# Nanobody mutations against a HicB family antitoxin

The target is a bacterial HicB family antitoxin of a type II toxin-antitoxin system.

Target sequence: MKFVITLERDEDGIWIAECPSIPGCISQGATKDEAVASIHEAILGCLEVRAEQGMPLTVETRLVEVAVA

Starting nanobody, numbered sequentially: QVQLVESGGGLVQAGGSLRLSCAASGLTFSDYLTGWFRQAPGKEREFVAAIIGGRRTYYADSVKGRFTISRDNSKNTQYLQMNSLKPEDTAVYYCAAARHGVTHDSGGYDYWGQGTQVTVSS

This is the structural model for those sequences.
């Protein structure tokens, strides 16, 4: 499976990764590459928990096209 | 050996405040995603708050605006400031930490404290 992730560097220089299709799936790293490796493990753990609880593995996500000025 | 030790629980009247502390040994909180959960008798453990990175915080809807999570990395300690307490906040409060995969679900956390009792009387 493939997942879209978001990456953001916070005020203290820590990289925060989130997986929007899995609620609450977040991780961090001192570098971007570390945060990407960490979110990979976070996704696997979150999917395992959701499967054990009989939940849908992900929530629905969609692409929306908007015109910006 | 990892230990998370909560303190600061107690009995308080509705509308009052408490500050919980969780001191860690055997791990460094700044490398972890850390948070608080609570469990009332006969109920499932419930997410309360989490902090990741330097200052990014997450709250359950039921406590948003009343509770504040914070972390002091120099003391390897996280805190939960609980204001405007209600009888419904009565529970055992648990400190938790995760290397990866912080979620609203308790199953995403690797390490847990023993809990501290918070009782809010009307």

All structures and changes in binding described here come from computational prediction, not from laboratory measurement.

## D31W/V102E/T103M/G107Q

The first candidate changes Asp31 in CDR1 and Val102, Thr103 and Gly107 in CDR3 of a starting nanobody that cannot be placed reliably on the target. The set is computed to be favorable, and the candidate becomes the incumbent.

A defined interface appears. Trp31 rests against target Ala30 and makes a backbone hydrogen bond to Gln28, while Glu102 touches target Gly24 and forms a salt bridge with Arg50. Met103 lies against target Gly24 and Ile26, pairing backbones with the former. Gln107 meets target Val49 and hydrogen-bonds to Gln53. Charge pairing and added nonpolar surface plausibly help, but no single mutation can be credited.

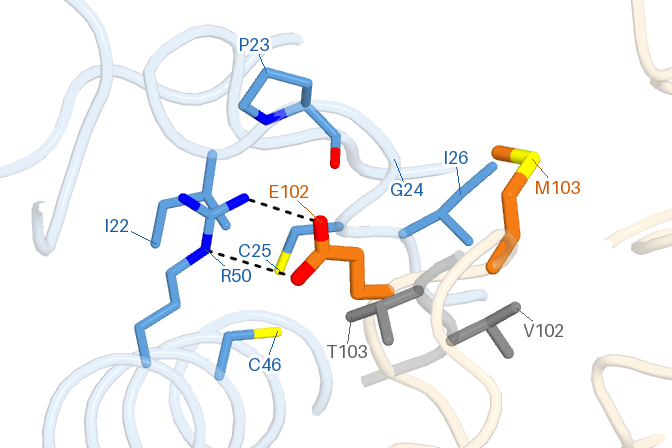
V102E/T103M near target Gly24, Ile26 and Arg50, with old side chains in gray, new ones in orange and target residues in blue. In every panel, a dashed line is a polar contact in that particular model; the description keeps to bonds found in a majority of the models.

## W31Y/G53E/R56E/G101Q

In the incumbent, the backbones of Trp31 and Gly53 hydrogen-bond to target Gln28, Arg56 forms a salt bridge with target Glu8, and Gly101 pairs backbones with target Ile26. Replacing all four is computed to be strongly unfavorable.

No reliable binding mode remains. R56E would put like charges together, and larger residues at the two glycines may obstruct the close approach of the backbone.

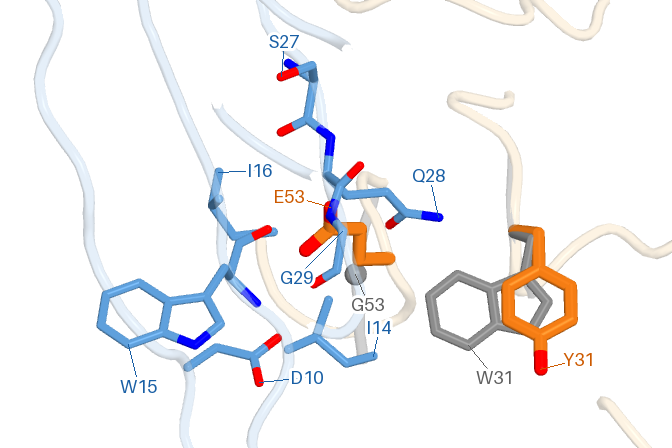
W31Y/G53E overlaid on the incumbent's pose, near target Asp10, Ile14 and Gln28.

## D105L

Asp105 in CDR3 only grazes target Val49. Leucine here is computed to be strongly favorable and is carried forward.

Leu105 settles against target Met55. A hydrophobic side chain probably suits this nonpolar patch better than a carboxylate, which is costly to remove from water without a polar partner.

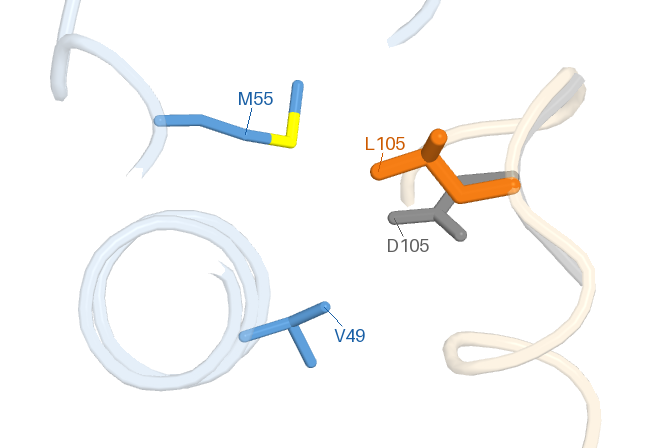
D105L beside target Val49 and Met55.

## I52F/G53N/G101N/Q107E

Ile52 in CDR2 lies along target Ile26, Ser27 and Gln28, the strand to which binder Gly53 and Gly101 hydrogen-bond, and Gln107 bonds to target Gln53. The computed effect of mutating them together is highly unfavorable.

The nanobody loses its defined position. A phenyl ring and two asparagine side chains may crowd the strand, although their effects cannot be separated from that of the new charge at 107.

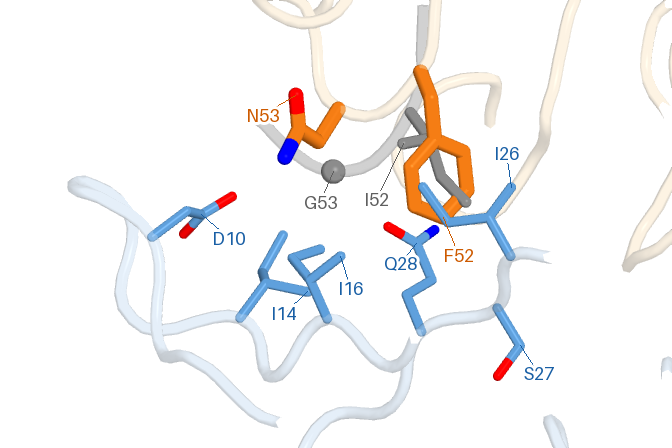
I52F/G53N with target Ile16, Ile26, Ser27 and Gln28.

## Y58P

Proline replaces CDR2 Tyr58, which leans on target Ile26. This mutation alone is computed to be very unfavorable, leaving the complex uncertain.

Proline removes the aromatic ring, lacks a backbone NH and restricts the chain's geometry. The cause could therefore be the lost contact, distortion of the strand that supports CDR2, or both.

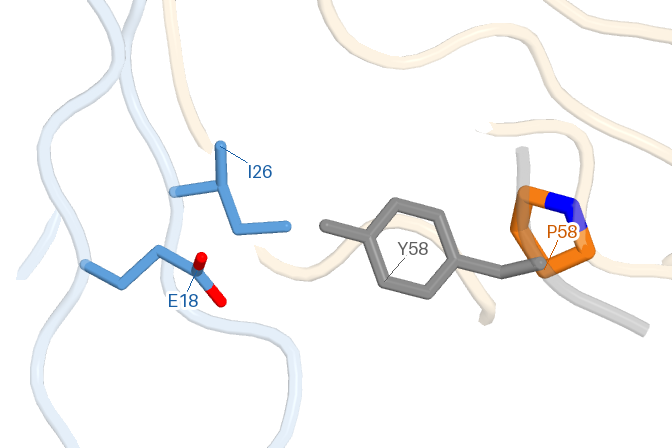
Y58P next to target Glu18 and Ile26.

## E102G/M103N/L105D/Q107G

This candidate alters the CDR3 residues that meet target Arg50 (Glu102), Gly24 and Ile26 (Met103), Met55 (Leu105) and Gln53 (Gln107). It is computed to be strongly unfavorable.

No dependable pose is found. L105D undoes an earlier large gain, and the other mutations strip away a salt bridge, nonpolar surface and a hydrogen bond, probably leaving CDR3 with little grip.

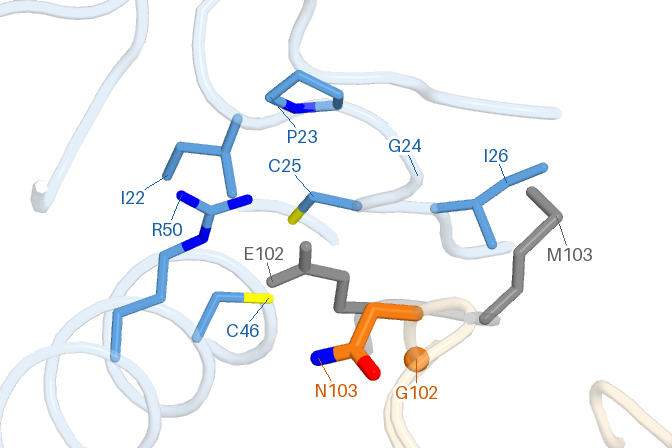
E102G/M103N superimposed on the incumbent's pose, near target Gly24, Ile26 and Arg50.

## G53H/H100R

Binder Gly53 bonds through its backbone to target Gln28. His100 in CDR3 sits against target Ser27, Glu41 and Ala42 and hydrogen-bonds to that glutamate. Computation rates the double mutation as highly unfavorable.

The interface is no longer well defined. Arginine could in principle pair with target Glu41, but it may be too long for the site, or histidine may not fit at binder position 53.

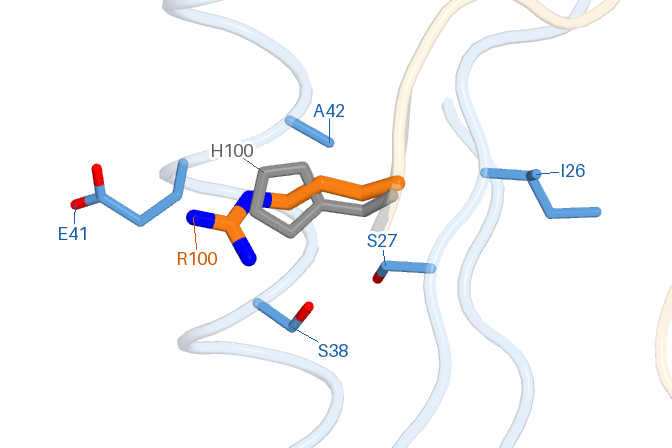
H100R among target Ser27, Ser38, Glu41 and Ala42.

## W31D/H100Y/M103Y/S106D

Trp31 bonds to target Gln28, His100 to target Glu41 and Met103 to target Gly24, whereas binder Ser106 has no consistent partner. Together, their replacements are computed to be very unfavorable.

The candidate cannot be placed with confidence. Two new aspartates may be poorly received by a site already rich in acidic residues, and tyrosine may not reproduce the fit of His100. No individual mutation can be blamed.

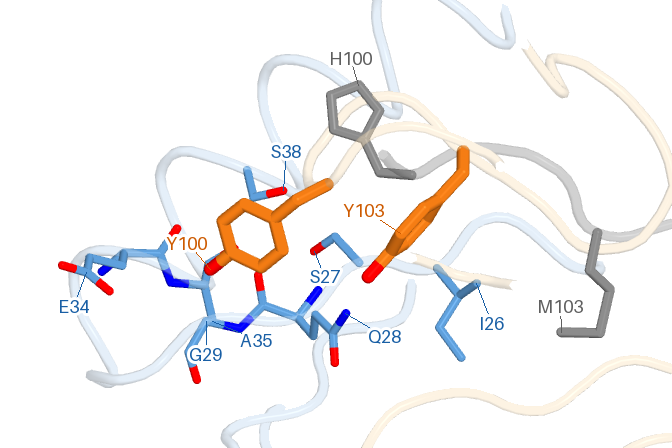
H100Y/M103Y laid over the incumbent's pose, with target Ile26, Ser27 and Ser38.

## S30R/M103Y

Ser30 in CDR1 makes a backbone hydrogen bond to target Gln28, and Met103 covers target Gly24 and Ile26. This pair of mutations is computed to be favorable, and both enter the incumbent.

Arg30 merely brushes target Ile14 and Gln28. Tyr103 keeps the contacts of methionine, including the backbone bond to target Gly24. Its flat ring may cover that surface better, though this comparison does not separate the two mutations.

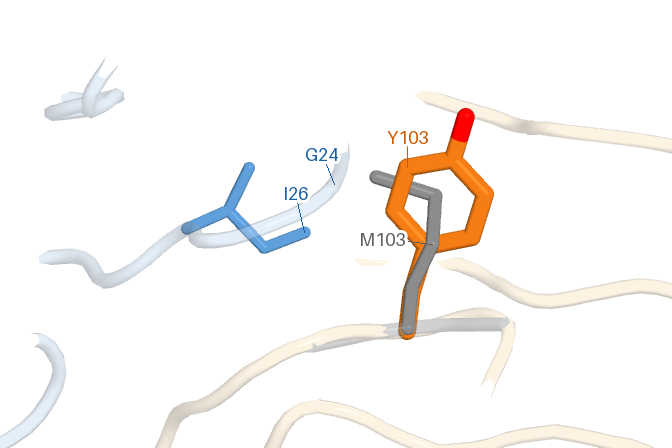
M103Y against target Gly24 and Ile26.

## G54F/G101R/E102K/Y103F

The backbones of binder Gly54, Gly101 and Tyr103 bond to target Asp10, Ile26 and Gly24, respectively, and Glu102 pairs with target Arg50. Changing all four gives a strongly unfavorable computed result.

No convincing complex emerges. Lys102 would face a like charge, and bulky replacements for the glycines could disrupt their backbone bonds. Any effect of losing the tyrosine hydroxyl is hidden among these changes.

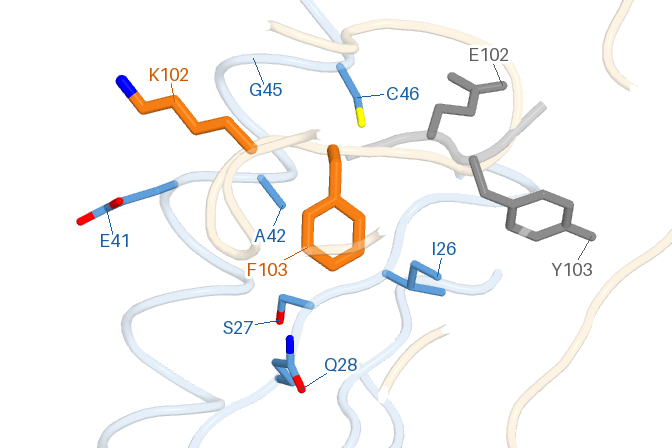
E102K/Y103F overlaid on the incumbent's pose, with target Ile26, Glu41 and Cys46.

## Y103M

Binder Tyr103, which lies over target Gly24 and Ile26, returns to methionine while Arg30 stays. The reversion is computed to be unfavorable.

Met103 retains the same partners, but binder Tyr58 loses a hydrogen bond to target Glu18. This isolates a benefit of tyrosine, whose ring may help seat the neighboring part of the interface.

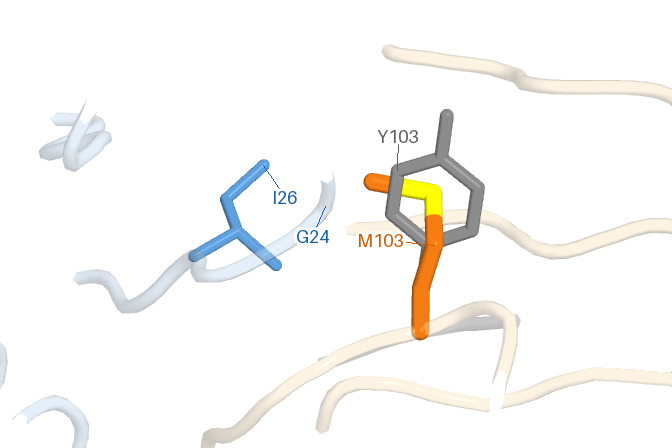
Y103M beside target Gly24 and Ile26.

## Y103L

Leucine takes the place of the same tyrosine over target Gly24 and Ile26. This too is computed to be unfavorable, so Tyr103 stays.

Again the local contacts survive while the bond from binder Tyr58 to target Glu18 disappears. With both methionine and leucine falling short, ring shape or size seems to matter beyond hydrophobicity.

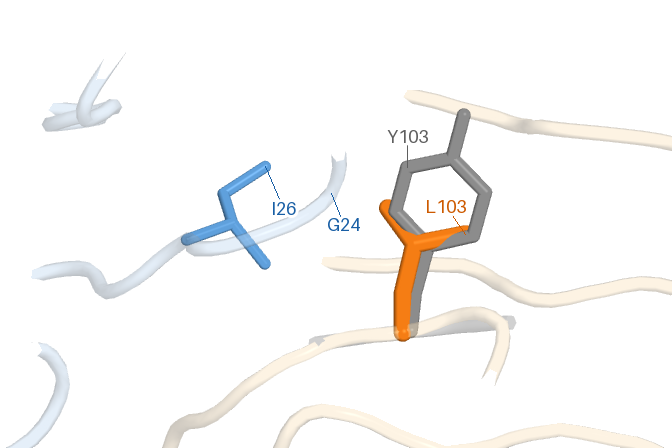
Y103L with target Gly24 and Ile26.

## H104Y

His104 in CDR3 hydrogen-bonds to the backbone of target Pro23. Tyrosine in its place is computed to be roughly neutral, and the incumbent is retained.

Tyr104 keeps that bond, touches target Gly24 and hydrogen-bonds to Arg50, while binder Glu102 gains contact with target Ile22, Cys25 and Cys46. However, the bonds from Tyr58 to target Glu18 and from His100 to target Glu41 are lost. The gains and losses may cancel.

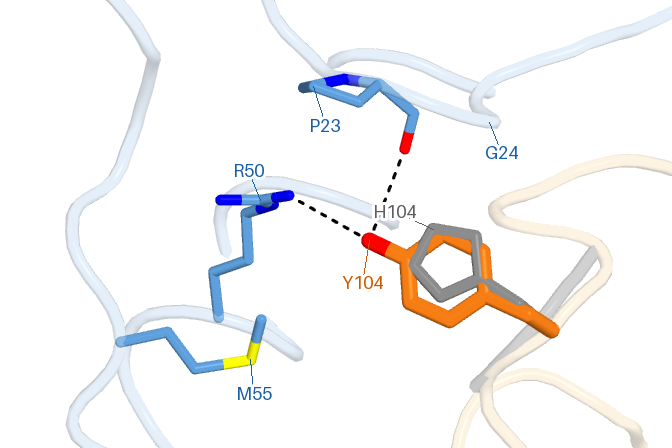
H104Y near target Pro23, Gly24 and Arg50.

## G54V/R55S/H100Y/G101H

In CDR2, Gly54 bonds to target Asp10 and Arg55 forms a salt bridge with target Glu11. In CDR3, His100 and Gly101 bond to target Glu41 and Ile26. The combined mutation is computed to be highly unfavorable.

The nanobody's placement becomes unreliable, possibly because both loops are disturbed at once: a charge pair is removed and three close-fitting positions gain bulk.

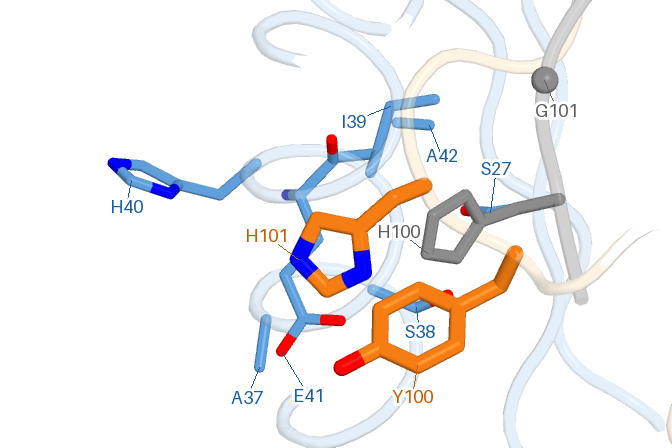
H100Y/G101H superimposed on the incumbent's pose, near target Ser27, Glu41 and Ala42.

## E102Y

Binder Glu102 touches target Gly24 and pairs with the charge of Arg50. Exchanging it for tyrosine is computed to be strongly unfavorable.

The ring reaches target Ile22, Gly24, Cys46, Val49 and Arg50, but a hydrogen bond replaces the salt bridge. Elsewhere, His100 loses its bond to target Glu41, Leu105 leaves target Met55, and the packing of Gln107 shifts from target Gln53 to Val49. Broader contact apparently cannot repay the lost charge and the disturbance along CDR3.

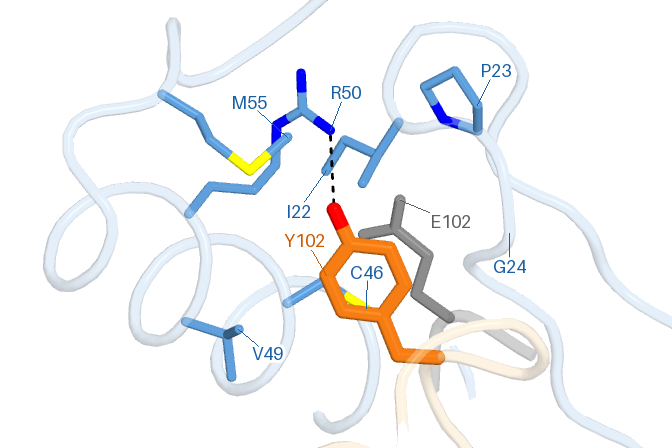
E102Y among target Ile22, Cys46, Val49 and Arg50.

## G101S

Binder Gly101, which pairs backbones with target Ile26, becomes serine. Even this small addition is computed to be very unfavorable, and no defined pose survives.

The position probably has no room for a side chain, or needs a backbone conformation that favors glycine. That fits every earlier candidate that replaced Gly101, without clearing their other mutations.

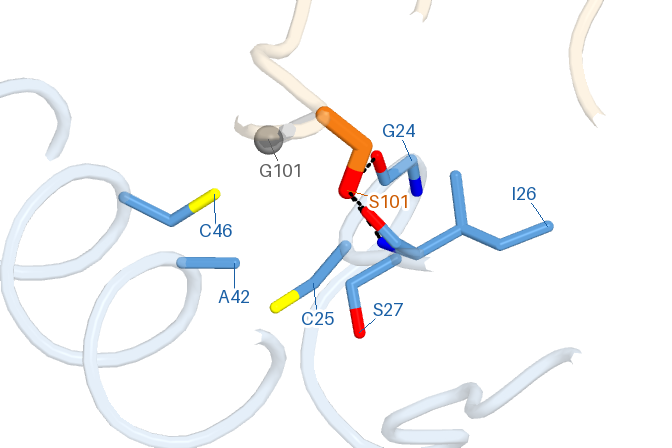
G101S beside target Cys25, Ile26 and Ala42.

## I52V/R55S/R56K/E102D

Binder Ile52 lies along target Ile26 to Gln28. Salt bridges link Arg55 to target Glu11, Arg56 to target Glu8 and Glu18, and Glu102 to target Arg50. These mostly conservative mutations are computed to be strongly unfavorable.

The pose persists, and Lys56 and Asp102 preserve their salt bridges. Val52 trades target Ser27 for Ile16, Ser55 makes only a hydrogen bond to target Glu11, and the packing of Gln107 moves from target Gln53 to Val49. The lost charge and shorter side chains may contribute, but the contacts do not fully explain so large a drop.

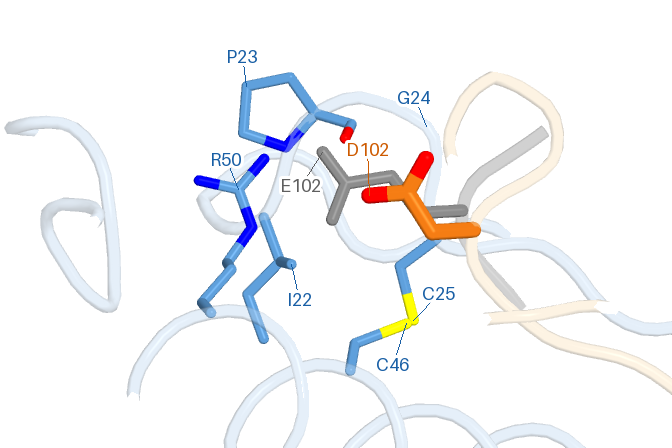
E102D near target Gly24, Cys46 and Arg50.

## S30R/D31W/V102E/T103Y/D105L/G107Q

The last incumbent, carrying these mutations, is the best design overall. Relative to the starting nanobody it is computed to be strongly favorable, and its interface is predicted with confidence.

Final sequence: QVQLVESGGGLVQAGGSLRLSCAASGLTFRWYLTGWFRQAPGKEREFVAAIIGGRRTYYADSVKGRFTISRDNSKNTQYLQMNSLKPEDTAVYYCAAARHGEYHLSQGYDYWGQGTQVTVSS

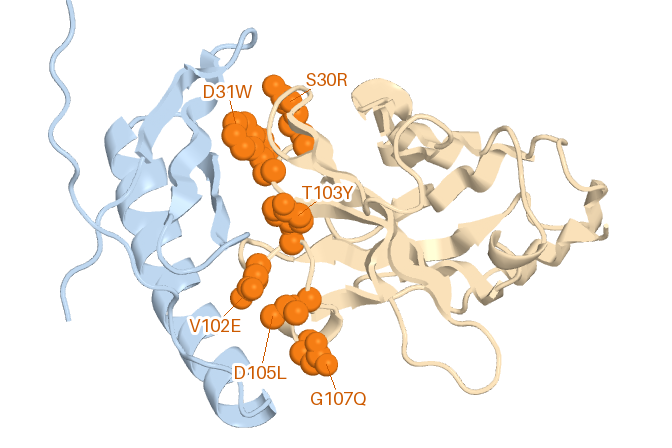
The whole final complex, with the target in pale blue, the binder in pale orange and side chains that differ from the start as orange spheres.

## What the predictions favor

The predictions favor a binder that lays its backbone closely along target Gly24 to Gln28, hydrogen-bonding through positions 31, 53, 101 and 103. Single mutations support glycine at 101, tyrosine over methionine or leucine at 103, glutamate over tyrosine at 102 opposite target Arg50, and leucine over aspartate at 105 beside target Met55.

Other preferences rest on modelled contacts and combined mutations, so they are less certain. Binder Trp31, Leu33 and Ile52 supply nonpolar surface, Gly53 and Gly54 let CDR2 approach closely, and Arg55 and Arg56 complement target Glu8, Glu11 and Glu18. His100 and Gln107 provide hydrogen bonds to target Glu41 and Gln53.

For predicted binding, the changes to avoid are side chains at the interface glycines, proline in place of Tyr58, and removal or reversal of the paired charges. Extra contacts from a larger residue bring no computed gain here when existing bonds are lost in exchange.